The starting design was a 126-residue nanobody (VHH), modelled with all three CDR loops against a largely helical face of the bacterial competence protein ComFB.

Target sequence: MMRFDSIHNYYETLVVRELIQTFVEDIRDMDEDYLQDIVCIALNMLPSRYVRHDVDMAFFLTTNERIEMDKAVADAVIKAKKHVDEQYDEDDGANRANTF

Starting nanobody: QVQLVESGGGLVQAGGSLRLSCAASGRTFIILTMGWFRQAPGKEREIVGAIDVLGHFKYYADSVRGRVTISRDYAQNTVYLQMNSLKPEDTAVYYCAAGLDVYFSEEELLKADYYWGQGTQVTVSS

Computed backbone of the complex, before any changes:
Amino acid sequence: MMRFDSIHNYYETLVVRELIQTFVEDIRDMDEDYLQDIVCIALNMLPSRYVRHDVDMAFFLTTNERIEMDKAVADAVIKAKKHVDEQYDEDDGANRANTF
Amino acid sequence: QVQLVESGGGLVQAGGSLRLSCAASGRTFIILTMGWFRQAPGKEREIVGAIDVLGHFKYYADSVRGRVTISRDYAQNTVYLQMNSLKPEDTAVYYCAAGLDVYFSEEELLKADYYWGQGTQVTVSS
Repeated sequence: MMRFDSIHNYYETLVVRELIQTFVEDIRDMDEDYLQDIVCIALNMLPSRYVRHDVDMAFFLTTNERIEMDKAVADAVIKAKKHVDEQYDEDDGANRANTF
Repeated sequence: QVQLVESGGGLVQAGGSLRLSCAASGRTFIILTMGWFRQAPGKEREIVGAIDVLGHFKYYADSVRGRVTISRDYAQNTVYLQMNSLKPEDTAVYYCAAGLDVYFSEEELLKADYYWGQGTQVTVSS
């Protein structure tokens, strides 16, 4: 069978890096479900950058493209965190199942 | 802040296999890349391969591609290097490296800053 398990969105690694760097002092004590919600929402705000595991895309990225990707990731993580924090506030006063 | 301990080195016959292990301790949550480097006597250190924090992106040097596999055990903070079809040219001290680099090209991996292990000797007899 053909194998496709080597194909991943490169933004996955960049979002995790941004999350770790933003919360470096606190991240070991933060709730995993909260962090994973932030990662998911941030990834859904970012464009797709699928590559094979051999990192051909990183080999061909210009310095400006890398800077733009890092900026987009930082912005997406900030917005995702705000969204998750707002969702937690709504859940304190709302039915959890209302999103289906 | 991060300590790395390699194990699994030793003497092996050409054509044989060997599995190196690297256990990380300390502030391991900051590690975004784990890699293996090697240095033969009188030669410069060279990259063997690297794996990202998610295990999604891997790099292998051309000299070992198809003969080595990098994997991680996140529960044990351990990275492995499985080496097969070993050649006398693979004889070197192998070093585990941990870094913050997320852009996987040979140039970027070679110039990054790493925490280093002490090294483990691999000797391949003909």

Residues are numbered sequentially along each chain, not by an antibody scheme. In CDR1, F29 lay against the target's I27 and R28. CDR2 reached from the target helix bearing E12, T13 and V16 to the loop residues H8 and H53, while CDR3 met the target's Y10, L14, R17 and R66. Framework R65 formed a salt bridge with target D54. All structures and binding changes here were computed, not measured, and reflect how a prediction judged each variant's interface.

Trial 1 made the swap F104W in CDR3, where phenylalanine only grazed the target's Y10, V55 and A58. According to the prediction, the variant bound far better than the starting design, and it became the baseline. W104 packed against target Y10, L14, A58 and R66, so the larger ring probably filled a mostly hydrophobic site that phenylalanine had left open. The pose also shifted, and binder D101 gained a hydrogen bond to target Q21.

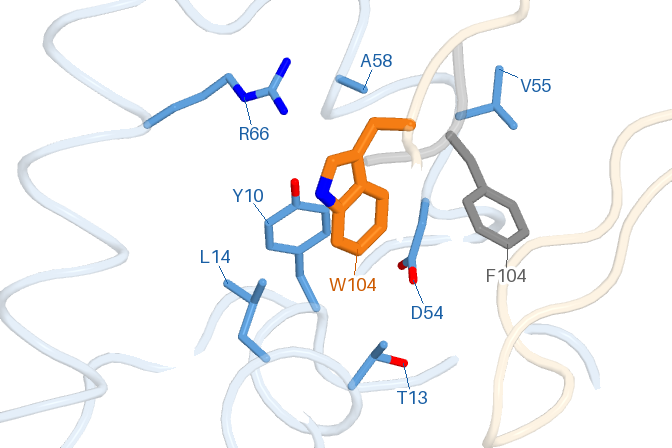
F104W among target Y10, L14, A58 and R66, with the old side chain gray, the new one orange and target residues blue. Here and below, any dashes link polar atoms that lie close in one sampled model; a bond that most other predictions lack is treated as absent in the text.

Trial 2 tested D101Y in CDR3, where aspartate formed a salt bridge with target R17 as well as that hydrogen bond. The predicted outcome was a large loss of affinity, and the baseline stood. The variant could not be placed reliably on the target. Tyrosine is bulky and neutral, so the lost charge pairing was a likely cause.

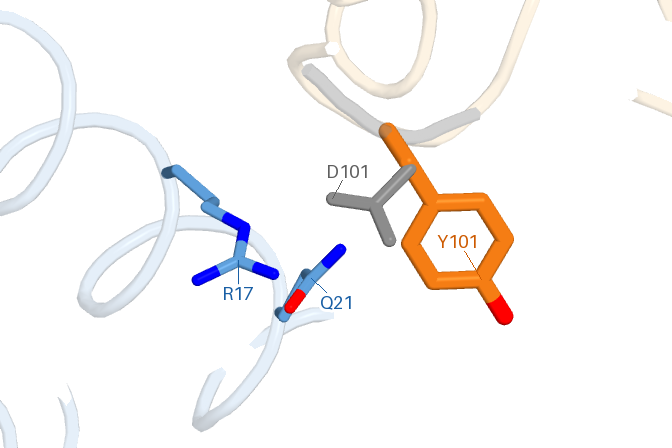
D101Y near target R17 and Q21, overlaid on the baseline pose.

Trial 3 introduced I30M in CDR1, where isoleucine lightly brushed target I20 and V24. The predicted affinity roughly equalled the baseline's, and the swap was not kept. Methionine packed against V24, while binder W104 lost its packing with target A58. These small changes may have cancelled, or this peripheral position may have mattered little.

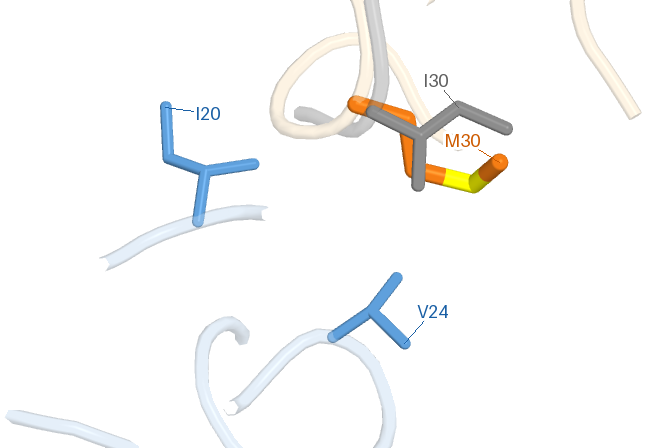
I30M beside target I20 and V24.

Trial 4 made H56T in CDR2. The histidine lay against target H8 and E12 and hydrogen-bonded to E12. The variant was predicted to bind far worse than the baseline and was dropped. No dependable pose emerged, but threonine was plausibly too short to replace the reach and polar contacts of the imidazole ring.

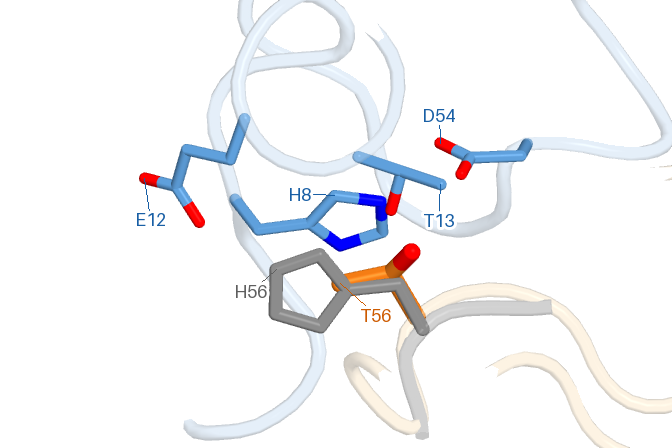
H56T near target H8, E12 and T13, overlaid on the baseline pose.

Trial 5 combined L32I in CDR1 with F57I in CDR2. L32 touched target R17, I20 and Q21, and F57 by then rested on target D54. The predicted outcome was a gain of affinity, and both swaps entered the baseline. In a shifted pose, I32 kept only the R17 contact and I57 met target H53. In CDR3, V102 gained packing with target L14 and W104 with target M69, although D101 lost its bond to Q21. Better seating of CDR3 may explain the gain, but neither swap could be credited alone.

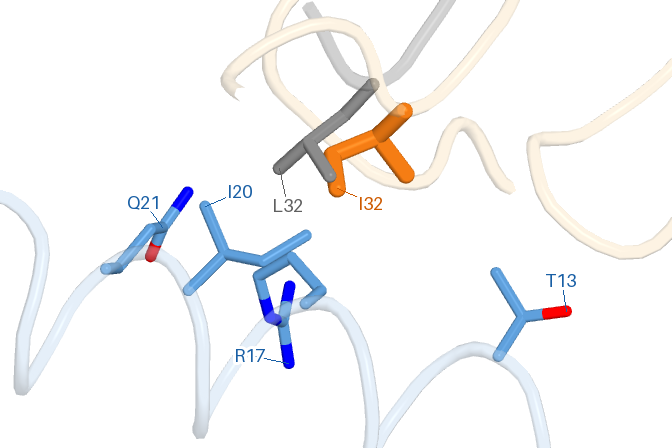
L32I beside target R17, I20 and Q21.

Trial 6 paired D52L with I57A, both in CDR2. D52 sat against target T13 and hydrogen-bonded to it, and I57 touched target H53. The pair's computed affinity trailed the baseline's by a wide margin, so neither was kept. L52 still touched T13 but could not hydrogen-bond, and A57 merely skimmed target V55. Either the missing polar contact or the reduced packing could have been responsible.

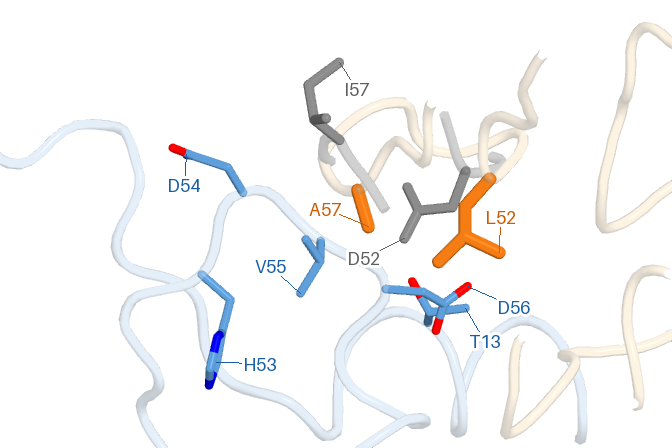
D52L and I57A with target T13, H53, D54 and V55.

Trial 7 tested I32G, at the CDR1 residue that leaned on target R17. According to the prediction, this variant bound far worse than the baseline, and I32 stayed. The modelled placement was too uncertain to show contacts. Glycine removes the side chain and loosens the backbone, which may have left the arginine unsupported and the loop less ordered.

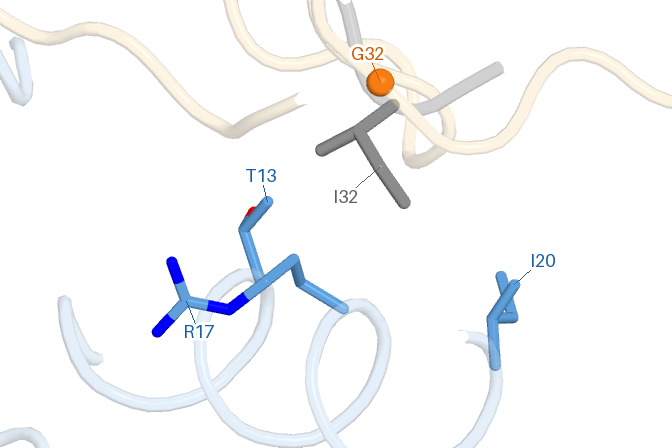
I32G near target T13, R17 and I20, overlaid on the baseline pose.

Trial 8 made D52L alone, again replacing the hydrogen-bond partner of target T13. The predicted outcome was a large loss of affinity, and the swap was discarded. Leucine packed against target Y10 and T13, but hydrophobic contact apparently could not stand in for the carboxylate. D52L was thus enough to cause a loss like that in trial 6, leaving the effect of I57A unknown.

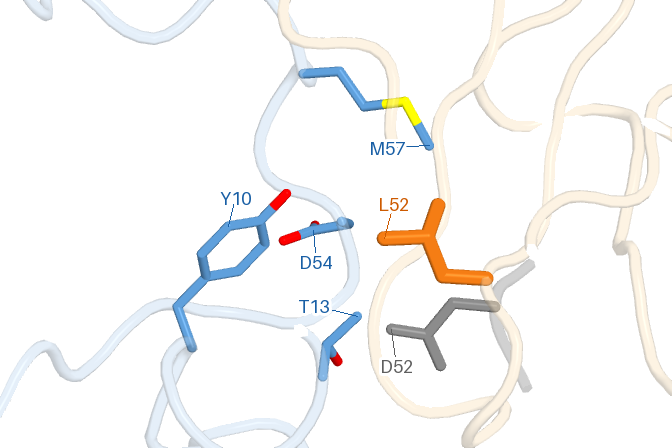
D52L beside target Y10, T13 and D54.

Trial 9 repeated H56T on the newer baseline, where histidine touched and hydrogen-bonded to both target H8 and E12. The modelled affinity fell far below the baseline's, and H56 was retained. Threonine kept some packing against H8 but made neither hydrogen bond. The pose shifted, and contacts were lost as far away as CDR3, suggesting that histidine helped set the whole nanobody's position.

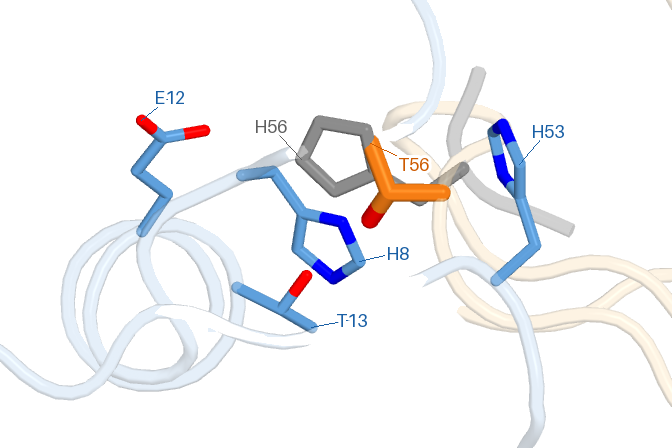
H56T beside target H8, E12 and H53.

Trial 10 tried H56L, replacing the same partner of target H8 and E12. The variant was predicted to bind far worse, leaving the baseline unchanged. It yielded no trustworthy pose. Leucine is close to histidine in size, so together with the threonine results this suggested a need for the flat, hydrogen-bonding ring rather than bulk alone.

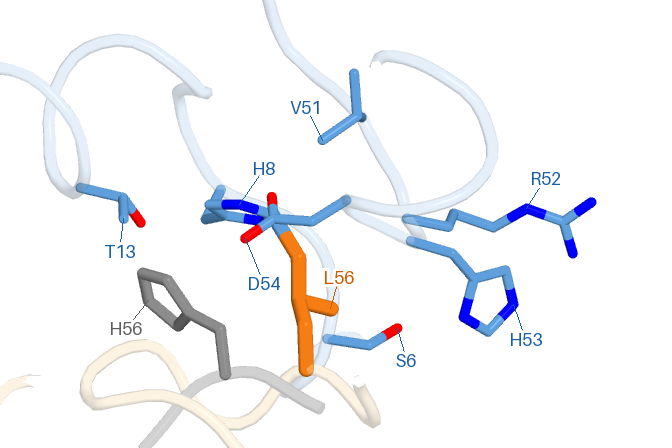
H56L among target H8, T13, V51 and H53.

Trial 11 introduced L54K in CDR2, where leucine lay across target E12, T13 and V16. The predicted outcome was a steep drop in affinity, and L54 stayed. No reliable complex was obtained. Although lysine might in principle pair with E12, this spot seemed to favor a nonpolar side chain covering V16, and partly burying a charge there would be costly.

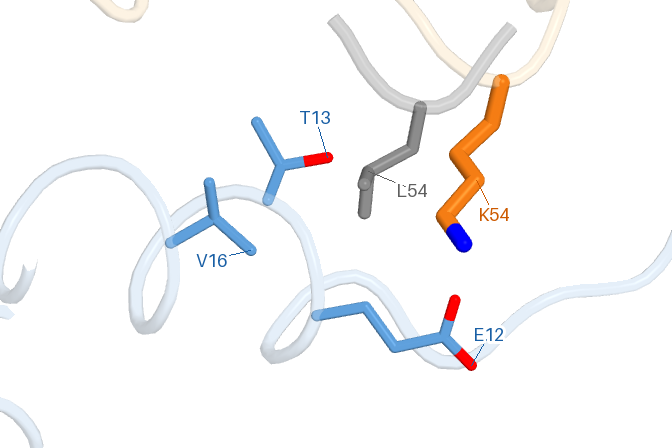
L54K near target E12, T13 and V16, overlaid on the baseline pose.

Trial 12 combined R27G in CDR1 with D52N in CDR2. R27 had only glancing contact with target V24, while D52 was bonded to target T13. The expected affinity trailed far behind the baseline's, and both swaps were dropped. G27 made no consistent contact. N52 hydrogen-bonded to target T13 and D54, but binder L54 lost its packing with T13, and I57 with target H53. Since the T13 bond survived, the contacts did not readily explain so large a loss. Removing aspartate's charge or loosening CDR1 could each have contributed.

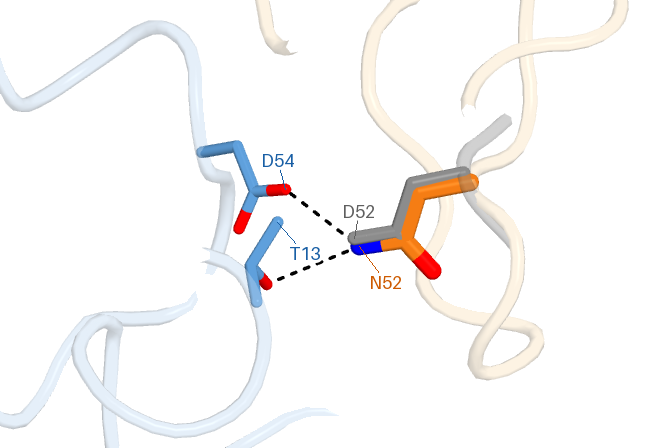
D52N beside target T13 and D54.

Trial 13 made D52I, at the same contact with target T13. According to the prediction, the variant bound far worse than the baseline, and it was set aside. Its pose was unresolved. Like leucine, isoleucine offers neither charge nor a side-chain hydrogen bond, so the result fitted a preference for a small, acidic residue.

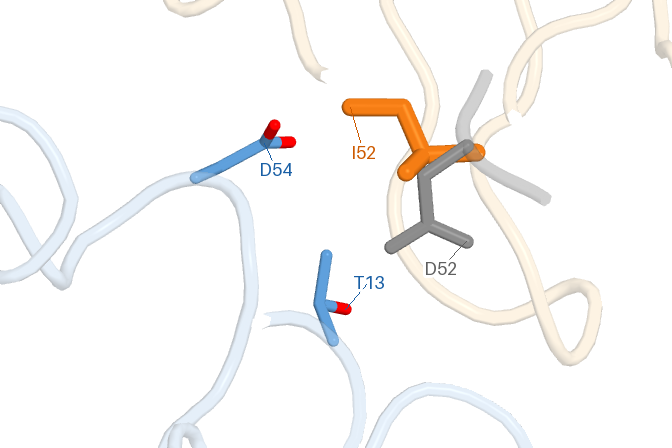
D52I near target T13 and D54, overlaid on the baseline pose.

Trial 14 tested D101T in CDR3, where the aspartate's remaining contact was its salt bridge to target R17. The predicted outcome was a large loss of affinity, and D101 was kept. The variant found no convincing placement. With a small neutral residue faring as poorly as tyrosine had, the negative charge was probably what mattered.

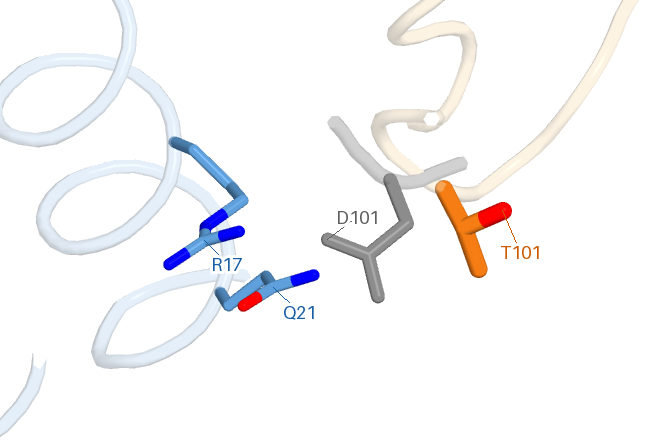
D101T near target R17 and Q21, overlaid on the baseline pose.

Trial 15 made K58T in CDR2, where lysine had no stable target contact in the baseline. The predicted affinity exceeded the baseline's, and the swap was carried forward. T58 itself hardly reached target D54 and V55, but binder I57 gained a backbone-to-backbone hydrogen bond with D54, and framework Y60 gained packing and a backbone hydrogen bond there too. Threonine is short and favors extended backbones, so it may have let this stretch settle against the target loop. Binder H56 lost its bond to target E12, which was apparently dispensable.

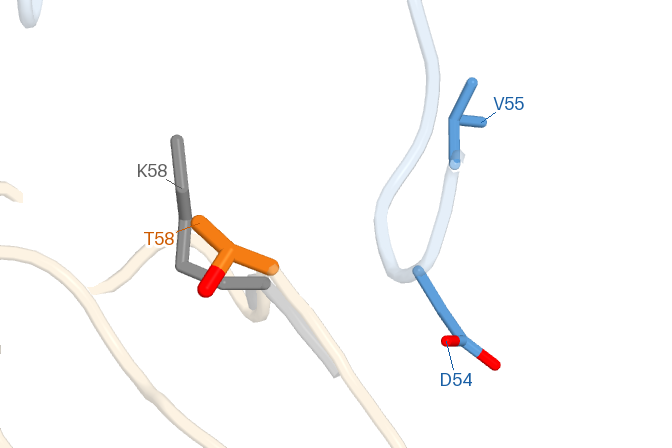
K58T beside target D54 and V55.

Trial 16 tried L54I, at the CDR2 leucine resting on target E12 and V16. The variant was predicted to bind worse than the baseline and was not kept. I54 touched target E12, T13 and V16, and binder H56 regained its E12 bond, but the new contacts of I57 and Y60 with target D54 disappeared. Branching nearer the backbone may have nudged CDR2 toward the helix at the expense of more valuable loop contacts.

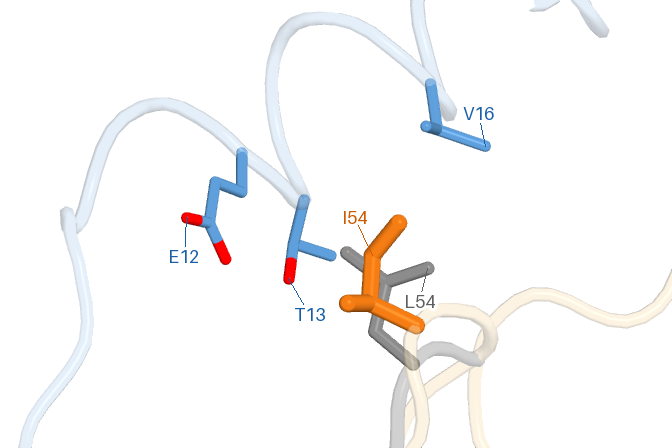
L54I beside target E12, T13 and V16.

The best design overall came from trial 15 and carried L32I, F57I, K58T and F104W. It was predicted to bind far better than the starting nanobody, with a confidently modelled interface.

Final nanobody: QVQLVESGGGLVQAGGSLRLSCAASGRTFIIITMGWFRQAPGKEREIVGAIDVLGHITYYADSVRGRVTISRDYAQNTVYLQMNSLKPEDTAVYYCAAGLDVYWSEEELLKADYYWGQGTQVTVSS

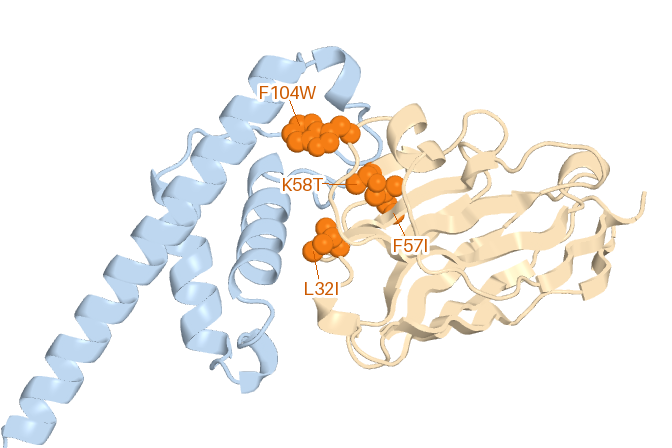
The final complex, with the target pale blue, the binder pale orange and the side chains changed from the start as orange spheres.

Against ComFB, the predictions favored a large aromatic at binder position 104, where tryptophan covered target Y10, L14, L61, R66 and M69. They also favored three polar anchors: aspartate at 101 for target R17, aspartate at 52 for target T13, and histidine at 56 for target H8. Aliphatic residues suited the surrounding positions, with leucine at 54 over target V16 and isoleucines, introduced together, at 32 and 57. Threonine at 58 accompanied useful backbone bonding to target D54. Binder F29, R65 and E108 also made contacts but were never varied. The predictions argued against neutralizing the aspartates, replacing the histidine, putting glycine at 32, or adding charge or beta-branching at 54.